Scientist: The target is an integrase core domain-containing protein from Actinomycetes.

Target sequence: MRAAGVDPAPRRSGPTWREFLTAQAHTIIACDFLHLDTALGQGLYALAFLEHGTRRLHIAGVTAHPTREWTVQQARNLAVNLGTRVESLRFLLRDRDDKYSPSFDTVLKAEDIEVIKSAPQAPRMNAHCERIIRTLRDEILDQILILNETHARKVLAEYQRHYNEHRPHRARNQLPPNAHQQPAPMPDINARKVLRTRVLGGIINEYRYAA

Starting minibinder sequence: NEEEEKIELYRFKLRLAKMALEELQEIQGYKITEEDIKELVEEAKSYGYKLTEEQLIELIREYFKKKKGEDLSEILIYNLFLIVYFENEIIRRQ

Backbone model:
Amino acid sequence: MRAAGVDPAPRRSGPTWREFLTAQAHTIIACDFLHLDTALGQGLYALAFLEHGTRRLHIAGVTAHPTREWTVQQARNLAVNLGTRVESLRFLLRDRDDKYSPSFDTVLKAEDIEVIKSAPQAPRMNAHCERIIRTLRDEILDQILILNETHARKVLAEYQRHYNEHRPHRARNQLPPNAHQQPAPMPDINARKVLRTRVLGGIINEYRYAA
Amino acid sequence: NEEEEKIELYRFKLRLAKMALEELQEIQGYKITEEDIKELVEEAKSYGYKLTEEQLIELIREYFKKKKGEDLSEILIYNLFLIVYFENEIIRRQ
């Protein structure tokens, strides 16, 4: 029997994880869920994948119902969309969200990709993916109106294109500069969030009669 | 440079807000023209970019009430506010 569950040692921080992420960047893809609300208060989820080496972002799908089966399908869709590039990947990083299932890992294993699950004590392992999701939320999703699931798909597709076209090429196999440093919050974001919250409260009442 | 990146981000957000306007117009059947947007941008600009976000929303509301005698939906007004705000940020930073 092969030694099951031999993950890279879960660590709070340290050179071992940094050394792994740096040395294997060209073979690593990470994923994380993104949650967003429409103007009518419908909760939506997307599953984002980030290639560490190329810095390419893939937003696989959008759903109000992120079942385990839906999540498995996003892994299948990723493998198709990567085409022959999937052969260069060796590791997928994910957290332990229960929307993942053994079937999700099996789809990746079929592509010769080993799933590495983060521990609660080692959150920095998936920091690149989490930072991109936070940037997408703070700079885009909280700054425009998302009307419904179809519109969310269009917005996320446009963001994927925008992000991939504006990434520097020379950082493909490196961690982002200053991976431990967080940029200062933009001065106007919090005021805009308060105004947006008031407006969305009014909008929900308007849409109840149109729906 | 950093300023050019900010301008490009505002152009991207503007494109997204215009996509939302197209969706809203299809859903609600209302027609907002590029000329309407241009006039709103020019009117906001006449205040030297000093309007608060709430003042800009009220300017948009009053513009359409005066010009067309209509009370636009709040979601449409807010999306127009975003468009005018992003346009002004692009212009101001150039």

None of these binders has been made or tested, so all structures and binding effects are predictions.

What does p.Leu16Trp do in the binder's first helix?

Colleague: This candidate is expected to be a much weaker binder. Leu16 nestles against target Ile140, Ile144, Val155 and Glu158, whereas tryptophan yields no reliable pose. Its ring is probably too bulky for this largely hydrophobic patch.

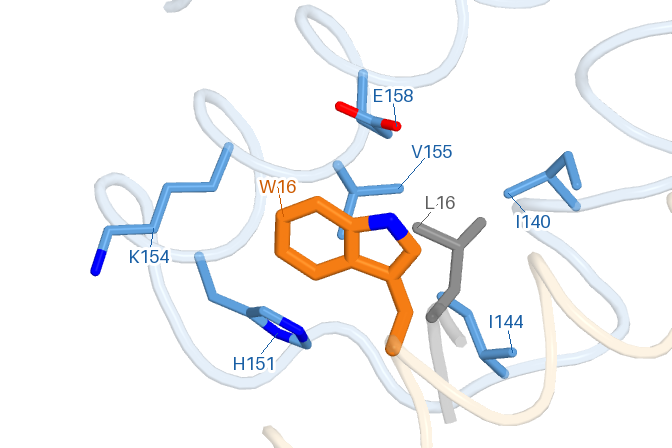
Binder p.Leu16Trp, with the old side chain gray, the new one orange, and target residues including Ile140, Ile144 and Val155 blue. Throughout, dashed lines are the polar contacts of just the one model drawn; a bond that most other predictions lack is treated as absent in the text.

Scientist: And p.Leu16Glu?

Colleague: A much weaker binder is expected again, with no dependable placement. Burying a carboxylate among leucine's hydrophobic partners is probably costly.

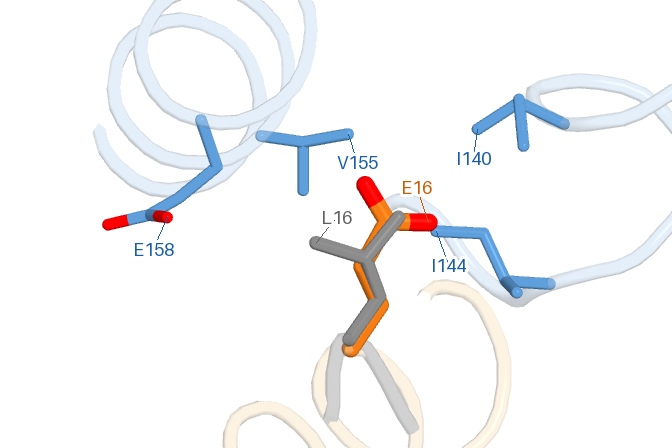
Binder p.Leu16Glu overlaid on the earlier pose, beside target Ile140, Ile144 and Val155.

Scientist: What about p.Ala20Ile, one turn along?

Colleague: That is expected to be a weaker binder. Alanine grazes target Leu145, Leu147 and His151, while isoleucine rests against Leu147 alone. The extra hydrocarbon may fit this space poorly.

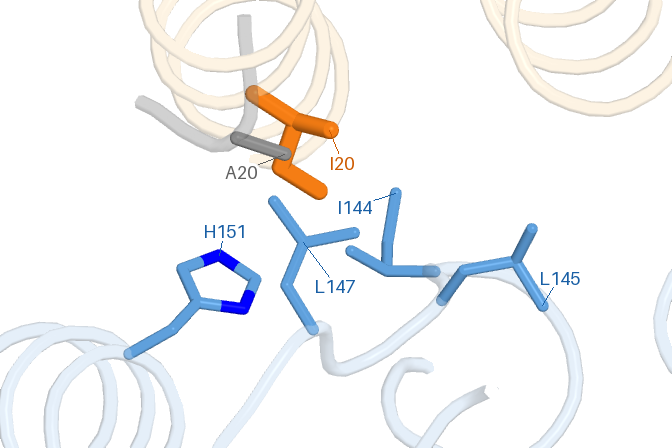
Binder p.Ala20Ile beside target Leu145, Leu147 and His151.

Scientist: How does p.Leu82Ile fare in helix 4?

Colleague: We expect a far weaker binder. Leu82 contacts target Ile144, but the isoleucine candidate cannot be placed confidently. Branching nearer the backbone might disturb packing, though that contact hardly explains so large an effect.

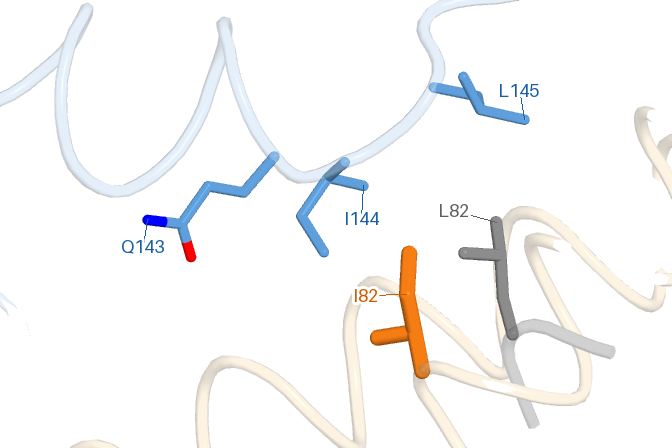
Binder p.Leu82Ile with target Gln143, Ile144 and Leu145.

Scientist: And p.Ile75Trp, in the same helix?

Colleague: It too is expected to be a much weaker binder. Ile75 lies against target Leu145 and Ile203. No convincing complex emerges with tryptophan, perhaps because its double ring needs too much room.

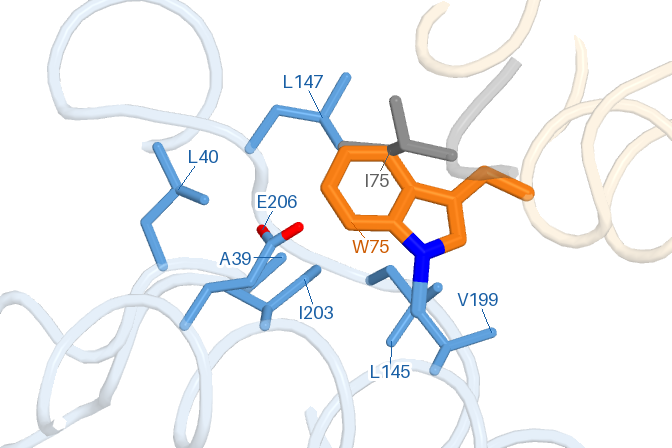
Binder p.Ile75Trp with target Leu145, Val199 and Ile203.

Scientist: What happens with p.Tyr78His?

Colleague: The expectation is a weaker binder. Tyr78 spans target Leu145, Leu195 and Val199, while histidine keeps only Leu145. The pose shifts, and binder Ile57 loses target Leu195. A polar imidazole may suit this greasy surface poorly.

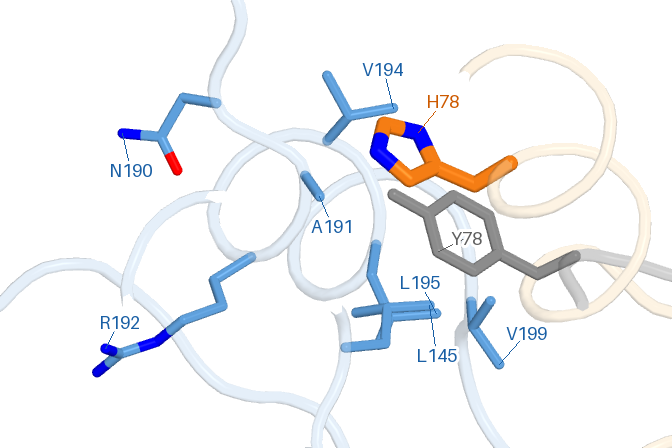
Binder p.Tyr78His with target Leu145, Leu195 and Val199.

Scientist: What about the pair p.Leu16Lys/p.Tyr85Trp?

Colleague: Together they are expected to give a weaker binder, in a different pose. Lys16 trades leucine's partners for target Leu145. Binder Tyr85 only brushes target Arg192, whereas Trp85 meets target Leu40. Charge may again be unwelcome at position 16, but the effects cannot be separated.

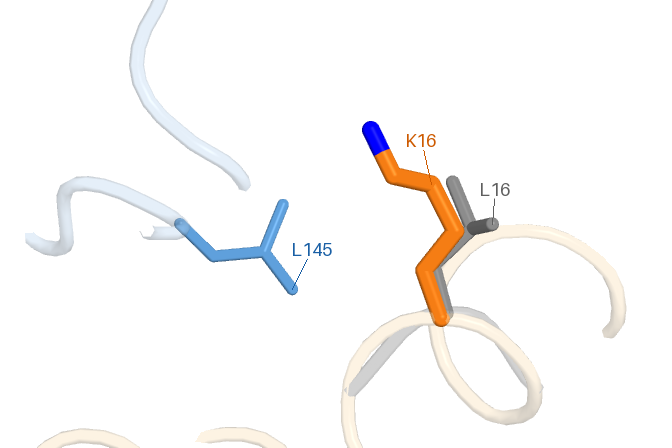
Binder p.Leu16Lys near target Leu145, with the old binder overlaid on the new pose.

Scientist: And p.Ala20Tyr/p.Leu82Ser?

Colleague: This candidate is expected to be a much weaker binder, and has no trustworthy pose. Tyrosine could crowd alanine's spot near target Leu147, while serine could forfeit leucine's packing with target Ile144. Either or both may be responsible.

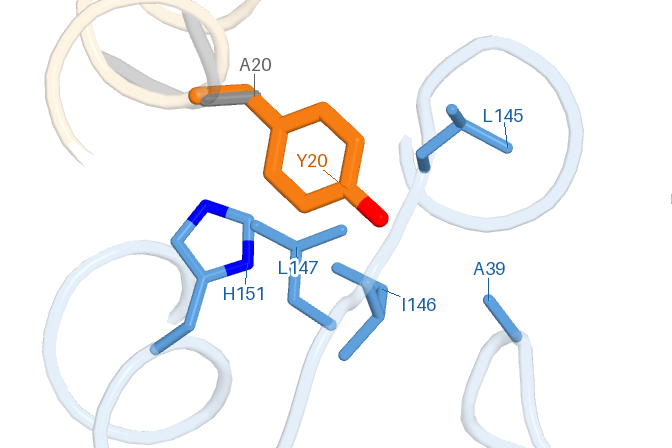
Binder p.Ala20Tyr overlaid on the earlier pose, near target Leu145, Leu147 and His151.

Scientist: What does p.Ser73Arg do in the binder's loop?

Colleague: A weaker binder is expected. Serine lightly touches target Glu206; arginine finds no stable partner, and the binder sits differently. The contacts do not explain why.

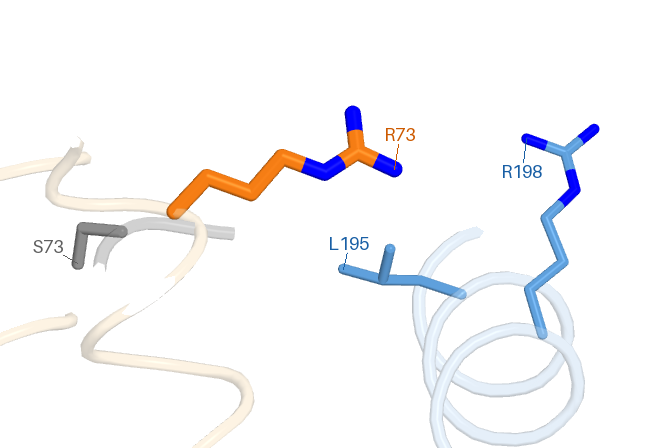
Binder p.Ser73Arg with target Leu195 and Arg198, the old binder overlaid on the new pose.

Scientist: Back in helix 1, how about p.Lys13Leu?

Colleague: It is expected to be a much stronger binder, and replaces the starting design as the template for further substitutions. Leucine keeps lysine's contact with target Ile140 and adds Gln143. It probably covers this surface without the cost of partly burying a charge.

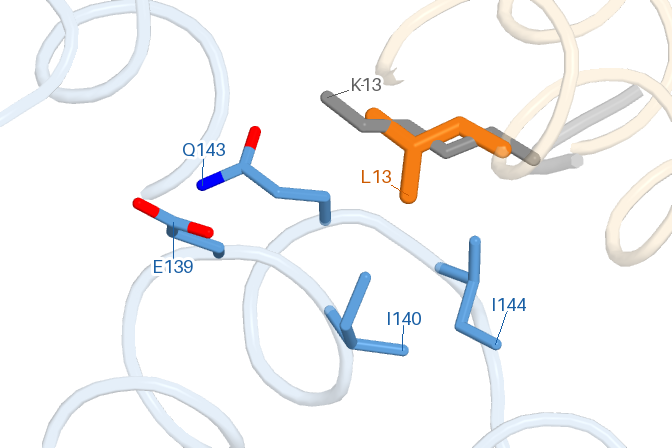
Binder p.Lys13Leu with target Ile140 and Gln143.

Scientist: On that template, what does p.Phe12Glu do?

Colleague: We expect a much weaker binder. Phe12 sits among target Ile140, Glu158, Tyr159 and His162, and glutamate leaves no reliable pose. Losing the aromatic ring and bringing an acid toward target Glu158 probably both hurt.

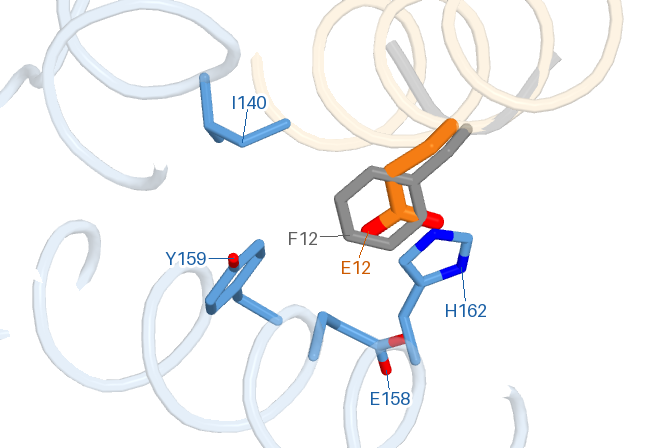
Binder p.Phe12Glu overlaid on the earlier pose, with target Ile140, Glu158, Tyr159 and His162.

Scientist: And p.Met19Arg?

Colleague: That is also expected to be a far weaker binder. Methionine lies along target Lys154 and Glu158, while the arginine candidate's placement is uncertain. Arginine could in principle pair with the glutamate, but repulsion from the lysine or lost nonpolar packing may dominate.

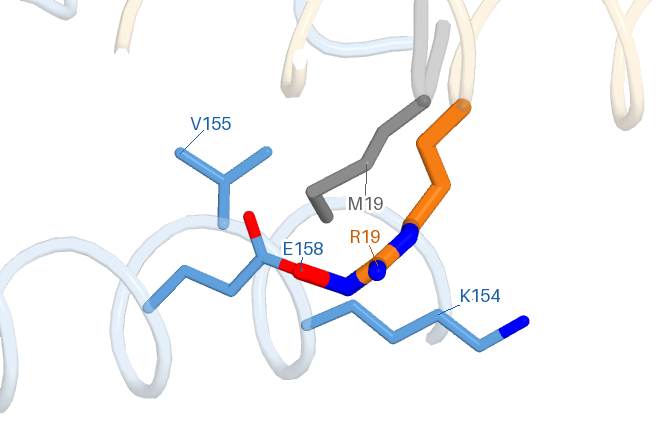
Binder p.Met19Arg with target Lys154, Val155 and Glu158.

Scientist: What comes of p.Arg15Lys/p.Tyr78Ala?

Colleague: A stronger binder is expected, so both enter the template. Lys15 preserves arginine's salt bridge to target Glu158. Tyr78 contacts target Leu145, Leu195, Arg196 and Val199 and hydrogen-bonds to the backbone of target Arg192; alanine merely skims target Leu145, Val194 and Val199.

The pose shifts. Binder Tyr10 gains a hydrogen bond to the backbone of target Asp188, and binder Phe81 reaches target Ile189 and Val194. Meanwhile, binder Glu53, Glu54 and Ile57 lose target Arg192, Arg198 and Leu195, respectively. Removing the ring may let the surfaces resettle, but neither substitution can be credited alone.

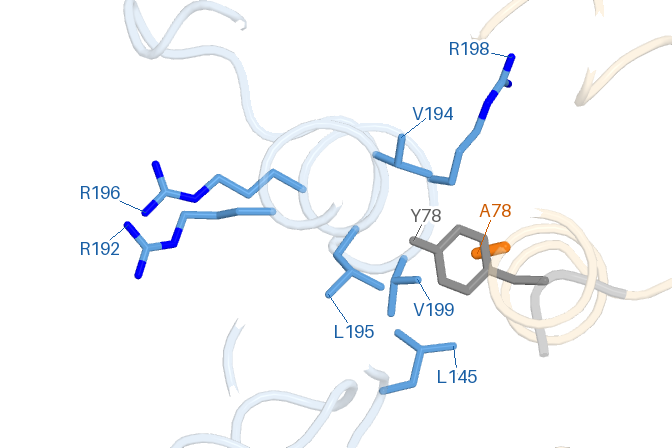
Binder p.Tyr78Ala with target Leu145, Arg192, Val194 and Val199.

Scientist: How does p.Ala20Thr fare?

Colleague: This candidate is expected to be a stronger binder and becomes the template. Where alanine only grazes target Leu145, Leu147 and His151, threonine fits against them, hydrogen-bonding to the Leu145 backbone and to His151. Threonine and isoleucine both branch near the backbone, so smaller size and the hydroxyl plausibly make the difference.

Binder Leu9 and Glu23 also gain contacts with target Met186 and His151, respectively, and binder Glu74 gains a backbone hydrogen bond to target Glu206. Binder Leu82 loses target Ile144.

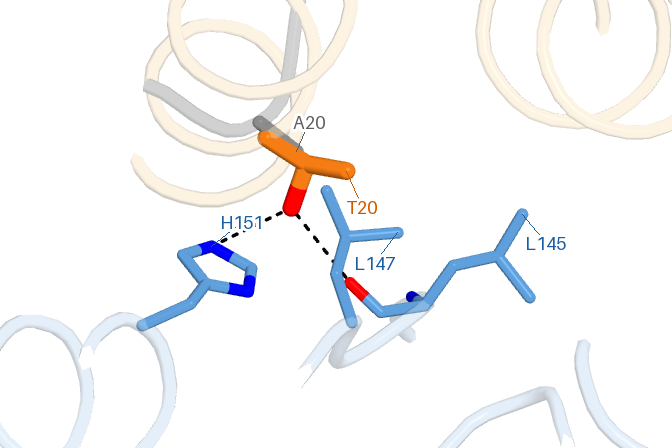
Binder p.Ala20Thr with target Leu145, Leu147 and His151.

Scientist: What about p.Glu89Gln in helix 4?

Colleague: It is expected to bind about equally well, so the template stands. Glu89 sits near the like-charged target Asp188, while glutamine has no steady partner. Binder Leu82 regains target Ile144, but the new contacts of binder Leu9 and Glu74 disappear, perhaps offsetting any relief from repulsion.

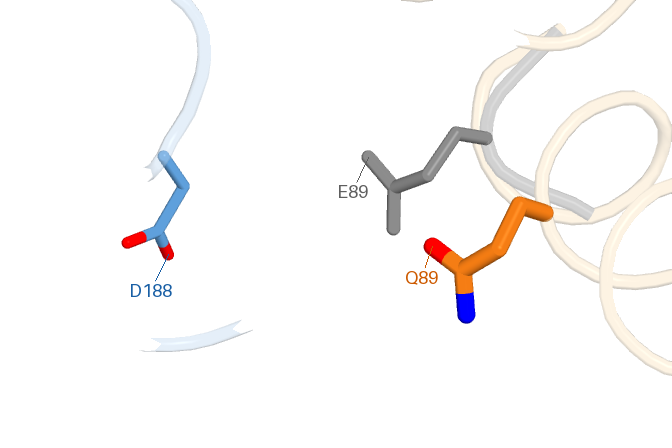
Binder p.Glu89Gln with target Asp188.

Scientist: And p.Leu13Lys/p.Leu24Met?

Colleague: We expect a weaker binder. Lys13 retains target Ile140, hydrogen-bonds to target Gln143 in place of leucine's packing, and forms a salt bridge with target Asp188. Met24 touches target Leu147 just as leucine does. The earlier result at position 13 suggests these polar contacts cannot replace leucine, though methionine may contribute.

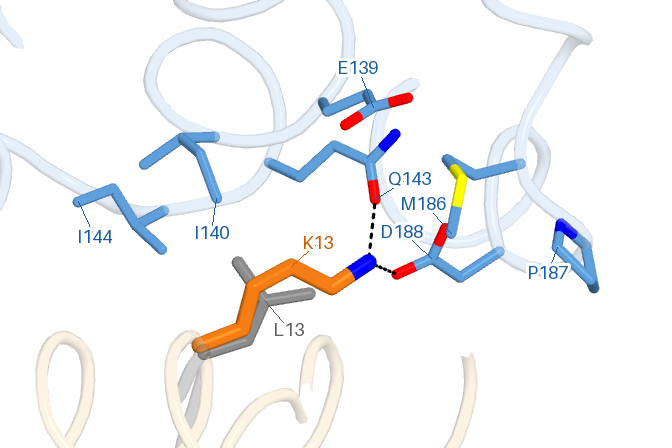
Binder p.Leu13Lys with target Ile140, Gln143 and Asp188.

Scientist: What does p.Ile75His do?

Colleague: Predicted binding is essentially unchanged, and the template keeps isoleucine. Ile75 now only brushes target Ala39, Leu145, Leu147 and Val199, while histidine settles against target Leu40 and Leu195. Binder Glu74 gains target Val199 but loses its backbone hydrogen bond to target Glu206, and binder Leu9 loses target Met186. These exchanges may cancel.

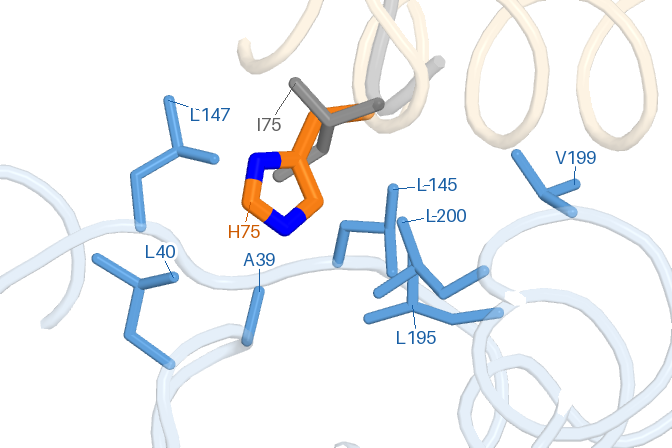
Binder p.Ile75His with target Leu40, Leu145, Leu195 and Val199.

Scientist: Which design is best overall?

Colleague: The one carrying p.Lys13Leu/p.Arg15Lys/p.Ala20Thr/p.Tyr78Ala. It is expected to be a much stronger binder than the starting design, and its interface is predicted confidently.

Final sequence: NEEEEKIELYRFLLKLAKMTLEELQEIQGYKITEEDIKELVEEAKSYGYKLTEEQLIELIREYFKKKKGEDLSEILIANLFLIVYFENEIIRRQ

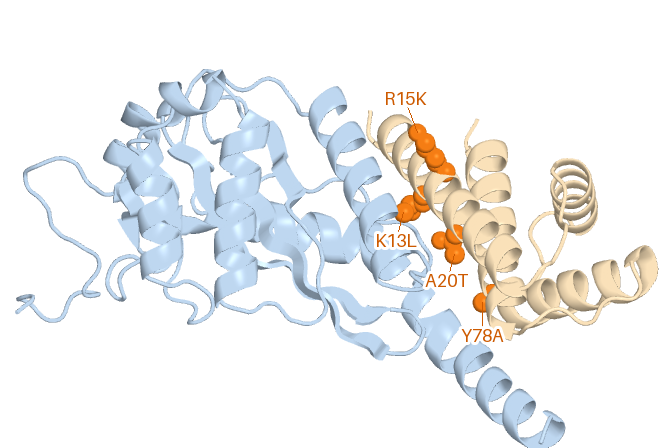
The final complex, with the target pale blue, the binder pale orange, and side chains that differ from the start as orange spheres.

Scientist: So what does this target want from a binder?

Colleague: The predictions favor a hydrophobic face on binder helix 1: aromatic Phe12, aliphatic Leu13 and Leu16, and flexible, uncharged Met19, covering the target around Ile140, Ile144, Val155 and Glu158. Binder position 20 does best with threonine, small and able to hydrogen-bond to target His151 and the Leu145 backbone. Alongside, binder Leu24 covers target Leu147, while binder Lys15 and Glu23 form salt bridges with target Glu158 and Lys154.

On binder helix 4, they favor leucine at 82, near target Leu145 and Ala191, and alanine at 78, at least together with Lys15. Binder Phe81 and Tyr85 add aromatic packing against target Val194 and Ile189.

They argue against charges at binder positions 12, 13, 16 and 19, tryptophan at 16 or 75, bulk at 20, arginine at 73, histidine at 78, and even the conservative change to isoleucine at 82.